Biochemist: The target is acyl carrier protein from Pseudomonadota: MMSIIEELQPIFRSVFEDTGLIVTREMSANDVENWDSLNHITLIVEIELHTGLTLTTEDLMNLANVGDFIDMLESKGFIPNGAG

The starting minibinder is: MSLEARLLALLSPERREAVERVLREKAGRGFPAMFEGLEPGSVERIRRRYASPDADLEEIARELEARHADPRRIAAEIFLILLEMARAYARRNR

This is the structural model for those sequences.
Amino acid sequence: MMSIIEELQPIFRSVFEDTGLIVTREMSANDVENWDSLNHITLIVEIELHTGLTLTTEDLMNLANVGDFIDMLESKGFIPNGAG
Amino acid sequence: MSLEARLLALLSPERREAVERVLREKAGRGFPAMFEGLEPGSVERIRRRYASPDADLEEIARELEARHADPRRIAAEIFLILLEMARAYARRNR
């Protein structure tokens, strides 16, 4: 039952230090005040640790929003934990 | 002090101010903005050179300034360098 967004939302909340953050496919840095270089890097690394994937720079260069990020993770074989 | 702040502090003062302004502009613009200014060959060079978390920040700062006059190119390379170092650190500490 858990979507990729629901599974990753705690990571986003932790990285951006916002326990009430609601992650959506359309969300981008414009929607998060402290989405700076450091937090962007931290998010990428935490998601790699969570998913077990290795994300190339090419994977990351053309993403405009969280939806693009989610689609890229799926294309690399990420399957939501606990969703079955 | 963050790794980014430490590296920026090692740039010459004029260059540091210009690069910090670029980084601040990018901070609100999401994924594509962070890579703006990156030359086609830079990705492979940086990936190969900075695959270790034990990088010499003083050397990195000197190389960035010697290689680029354009603060946009410096900012883009700093982002990618820090990403590769963070990945290397995470792999070491898994």

Structural biologist: All structures and outcomes here are predictions, with no measurements behind them.

Biochemist: What does S2E + L23W do in the binder?

Structural biologist: It comes out ahead in the prediction and becomes the parent sequence. L23 only grazes target S37, whereas W23, in a shifted pose, lies against target W35, D36, S37 and H40. E2 has no stable contact, so the broad ring is the likelier contributor.

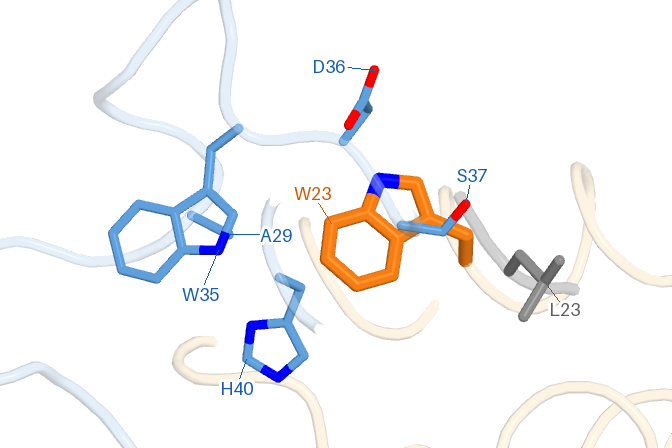
L23W near target A29, W35, D36, S37 and H40, with the old binder overlaid on the new pose (old side chain gray, new orange, target blue). In every panel, a dashed line is a polar contact in that particular model; a bond that most other predictions lack is treated as absent in the text.

Biochemist: And R91E + R94Y?

Structural biologist: A large predicted loss. In the parent sequence, R91 brushes target T54 and R94 rests on target L49; the variant cannot be placed reliably. Losing positive charge may suit this acidic target poorly.

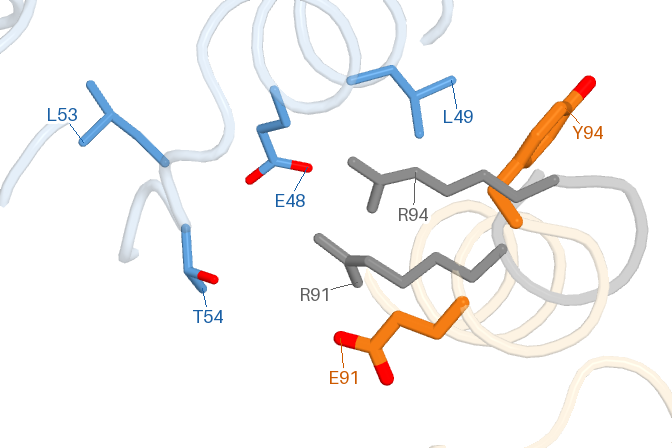
R91E + R94Y beside target E48, L49, L53 and T54.

Biochemist: What about P32T?

Structural biologist: It is far inferior by the score. The loop proline sits against target A29 and H40, while threonine yields no dependable pose. Proline's rigidity may hold the loop in shape.

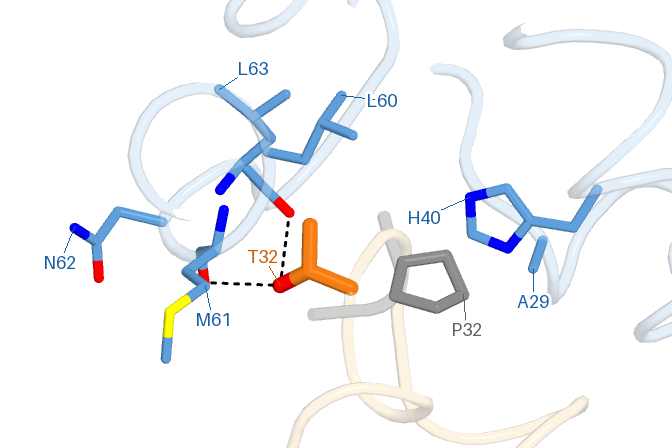
P32T with target A29, H40 and L60 through L63.

Biochemist: How does W23I + P32L fare?

Structural biologist: It comes out behind in the prediction. Isoleucine loses the tryptophan's contacts, and L32 meets target N62 instead of A29 and H40. Either change could be responsible.

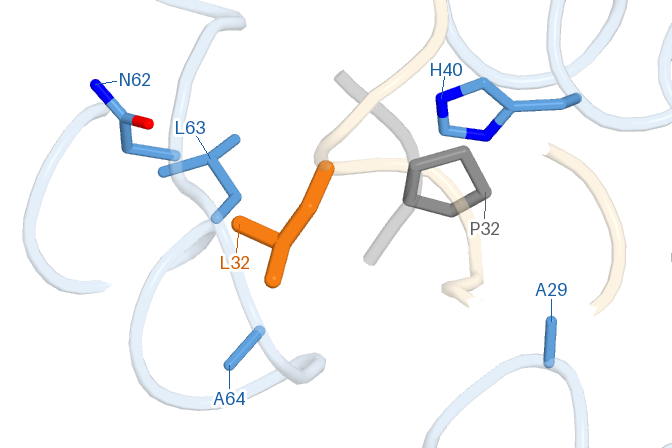
P32L among target A29, H40, N62, L63 and A64.

Biochemist: And L8F + W23Y?

Structural biologist: The pair is predicted to be harmful. Binder position 8 loses target L38, and Y23 keeps only target S37. The smaller ring seems unable to span tryptophan's patch, though its effect is not isolated.

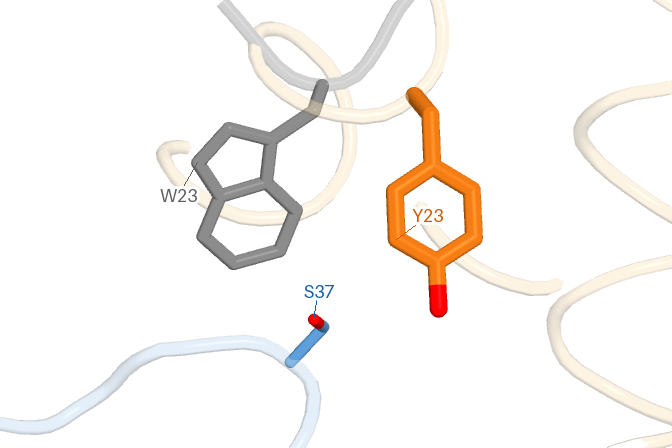
W23Y beside target S37, with the old binder overlaid on the new pose.

Biochemist: What happens with A27L + G28D + L82Q?

Structural biologist: A predicted gain, and all three carry forward. Where alanine hardly reaches, L27 nestles against target A29 and makes a backbone hydrogen bond to N30. D28 still skims target N30, and Q82 retains target I41. The longer side chain at 27 is a plausible but unproven cause.

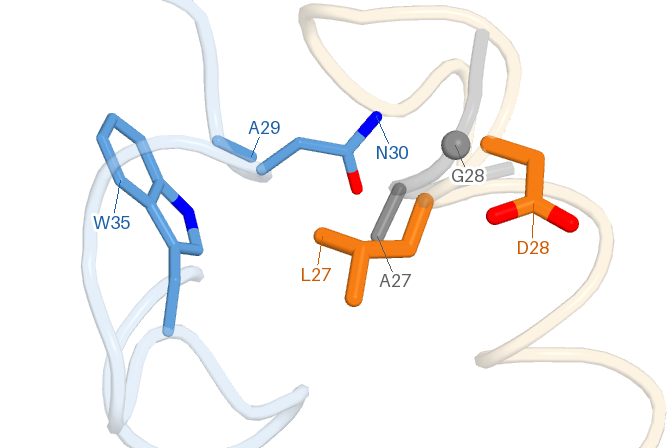
A27L + G28D near target A29, N30 and W35.

Biochemist: And L3A + K26E?

Structural biologist: It is superior by the score and becomes the parent sequence. Neither position holds a target contact before or after, so any effect seems indirect. Binder F31 moves its backbone hydrogen bond from target A64 to L63, and binder P32 gains one to target H40.

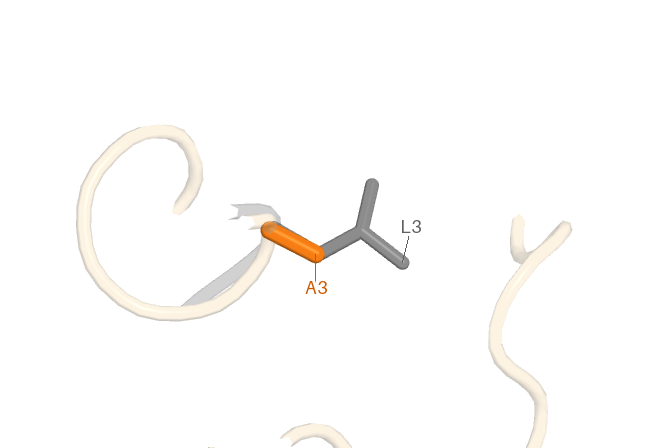
L3A, with no target residue close enough to draw.

Biochemist: What does L27F + F35Y + Q82E do?

Structural biologist: It falls far behind in the prediction. F27 takes over target W35, D36 and H40 from binder W23, suggesting that the rings compete. Y35 loses target M61, and E82 scarcely reaches target I41. The blame cannot be apportioned.

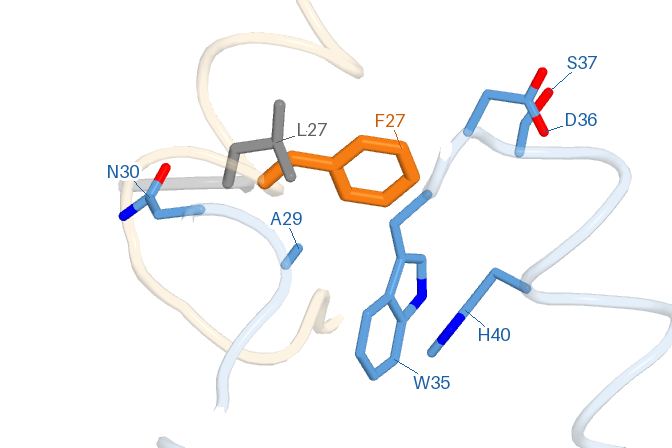
L27F with target A29, N30, W35, D36, S37 and H40.

Biochemist: And F35H alone?

Structural biologist: A predicted loss. Phenylalanine covers target T57, L60 and M61, while histidine keeps only M61. This largely nonpolar patch probably prefers the larger, more hydrophobic ring.

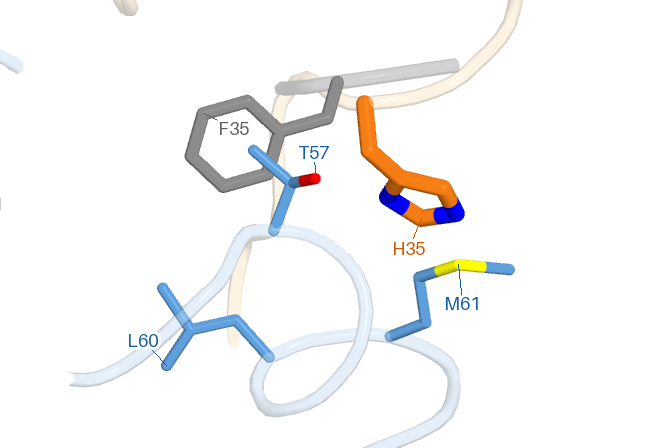
F35H beside target T57, L60 and M61.

Biochemist: How about E39L + Y50W + A69S?

Structural biologist: It is predicted to be harmless but brings no gain, so the parent sequence stays. None of these positions engages the target steadily with either side chain.

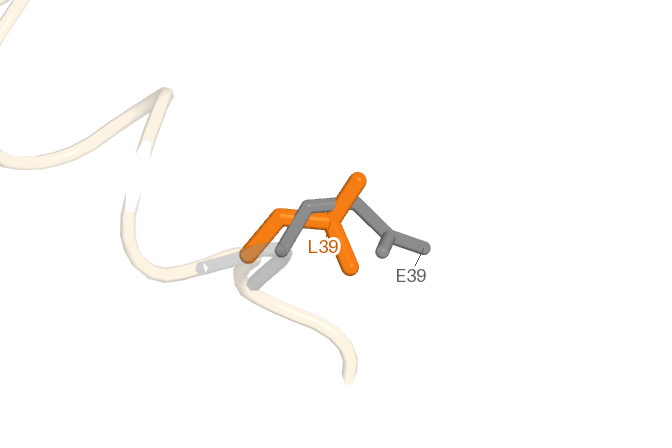
E39L, with no target residue near enough to show.

Biochemist: What does Q82F do?

Structural biologist: It is inferior by the score. Phenylalanine keeps target I41 and adds L38, but binder W23 loses target W35, D36 and H40. Extra bulk here may cost more elsewhere than it earns locally.

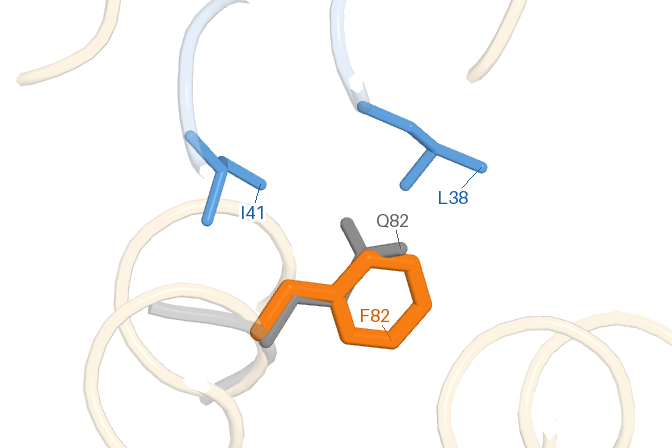
Q82F next to target L38 and I41.

Biochemist: And F31V + P32N?

Structural biologist: The predicted loss is large. F31 fits among target W35, H40, L63, N65 and F69, whereas valine merely grazes N62 and L63. Binder position 32 trades target A29 and H40 for L60 and M61, and the pose shifts. Valine probably underfills the pocket, though losing proline may also matter.

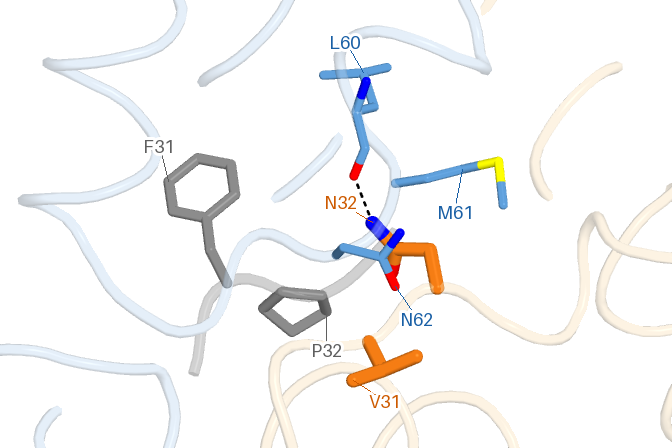
F31V + P32N near target L60, M61 and N62, with the old binder overlaid on the new pose.

Biochemist: What about E39L + R73V?

Structural biologist: It comes out about level in the prediction and is not kept. Neither the old nor the new residues make lasting target contacts.

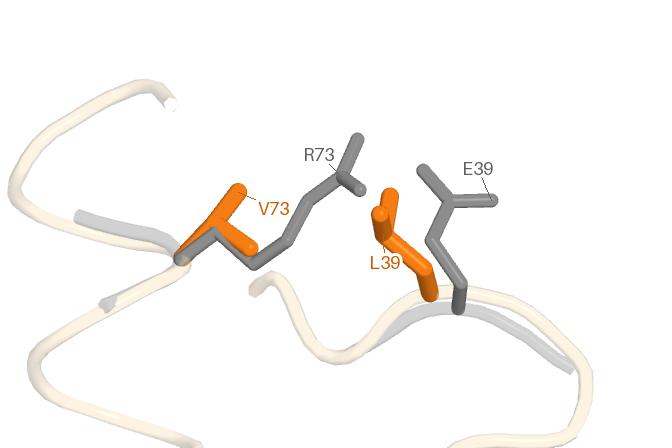
E39L + R73V, with no target residue within drawing range.

Biochemist: And F35N + E36I?

Structural biologist: It is predicted to be very harmful. N35 keeps target T57 and M61 but loses L60, and I36 gives up glutamate's faint contact with target M61. As with histidine, a smaller polar residue at 35 seems a poor match, although E36I may contribute.

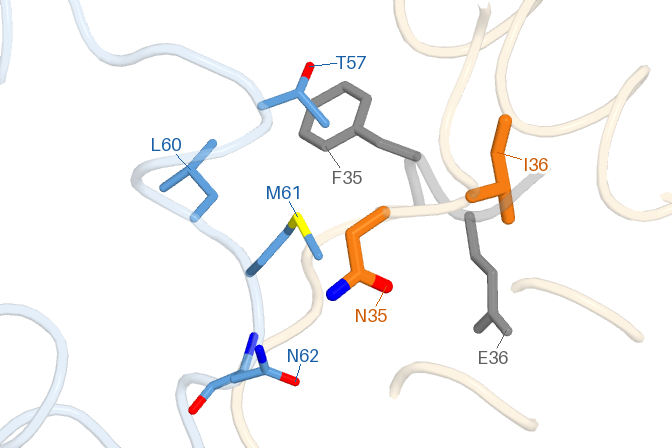
F35N + E36I beside target T57, L60, M61 and N62.

Biochemist: How does R73V fare by itself?

Structural biologist: It is essentially tied by the score, leaving the parent sequence unchanged. Neither arginine nor valine has a steady partner on the target.

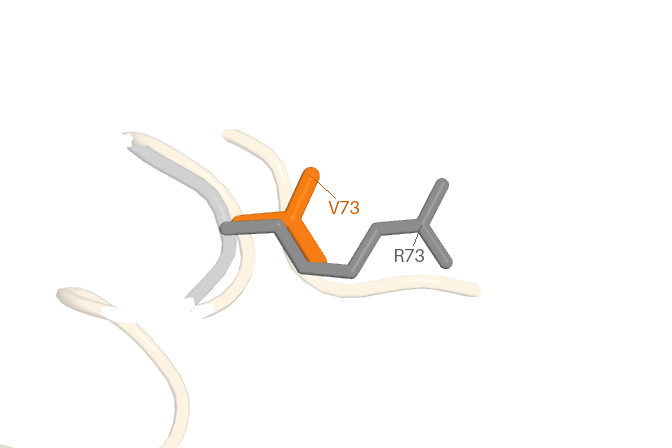
R73V, with no target residue close enough to draw.

Biochemist: And Q82E + A88E?

Structural biologist: It comes out behind in the prediction. E82 largely withdraws from target I41, and binder W23 again loses target W35, D36 and H40. Binder position 88 has no stable contact either way. Negative charge may be unwelcome beside a hydrophobic patch on an acidic protein.

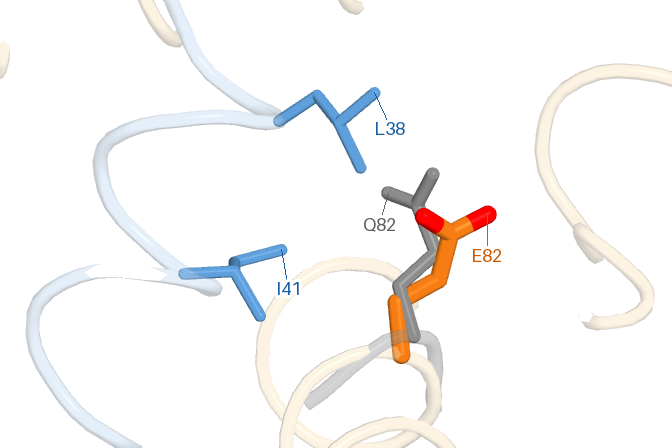
Q82E near target L38 and I41.

Biochemist: What about E2S + R73V?

Structural biologist: This pair is predicted to be helpful, and both are kept. Neither position contacts the target steadily before or after, so contacts do not explain it. Since R73V alone is neutral, the restored serine or the combination may be responsible.

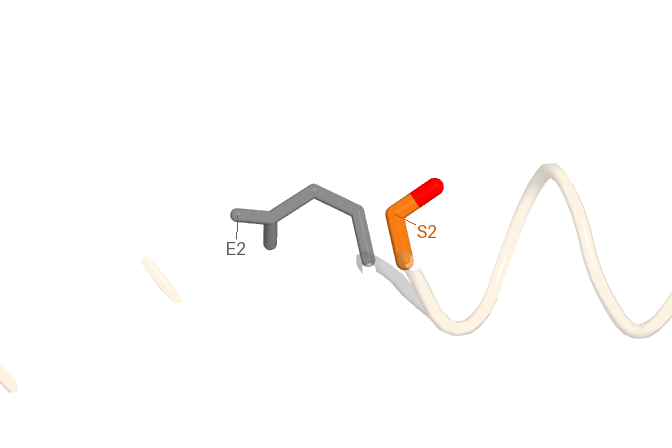
E2S, with no target residue near enough to show.

Biochemist: And R87F?

Structural biologist: A predicted gain, giving a new parent sequence. Arginine forms a salt bridge with target E48 and a hydrogen bond to the target L55 backbone. Phenylalanine instead lies against target I44, V45, E48 and L55. Covering that mostly hydrophobic surface apparently outweighs the polar bonds.

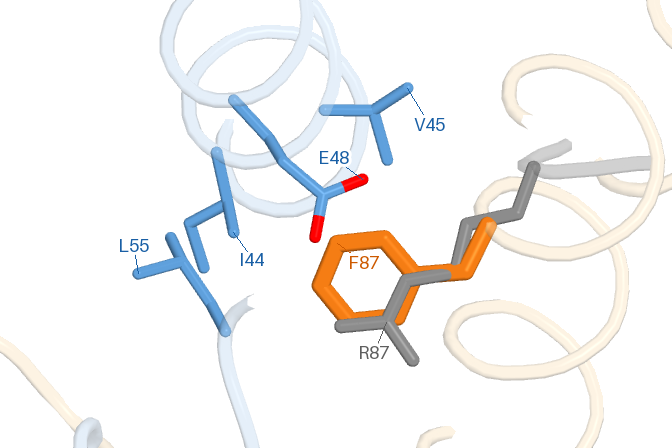
R87F among target I44, V45, E48 and L55.

Biochemist: Which design is best overall?

Structural biologist: That one, which is far ahead of the start in the prediction and has a confidently modelled interface. It carries L3A + L23W + K26E + A27L + G28D + R73V + L82Q + R87F.

Its sequence is: MSAEARLLALLSPERREAVERVWREELDRGFPAMFEGLEPGSVERIRRRYASPDADLEEIARELEARHADPRVIAAEIFLIQLEMAFAYARRNR

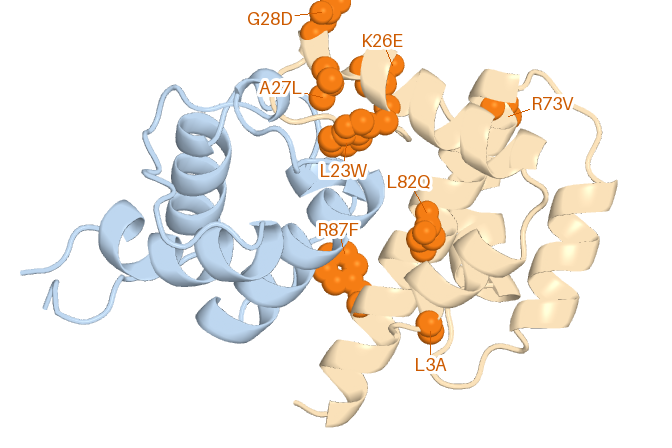
The final complex, with the target pale blue, the binder pale orange and side chains that differ from the start as orange spheres.

Biochemist: What does this target want from a binder?

Structural biologist: The predictions favor aromatic side chains on separate patches. Binder W23 spans target A29, W35, D36, S37 and H40. F31 fills the pocket that includes target W35, I44, L63 and F69, F35 covers target T57, L60 and M61, and F87 covers target I44, V45 and L55. Binder F79 also lies against target S37, H40 and I41, though no trial tests it.

Around those rings, they favor proline at binder position 32, probably for loop shape, leucine at 27, and glutamine over phenylalanine or glutamate at 82. Binder R91 and R94 appear worth keeping, since both form salt bridges with target E48 in the final model.

They disfavor smaller or more polar residues at binder positions 23, 31 and 35, extra rings at 27 or 82 that may dislodge W23, and new acidic residues along the binder's last helix, although much of that evidence comes from combined substitutions.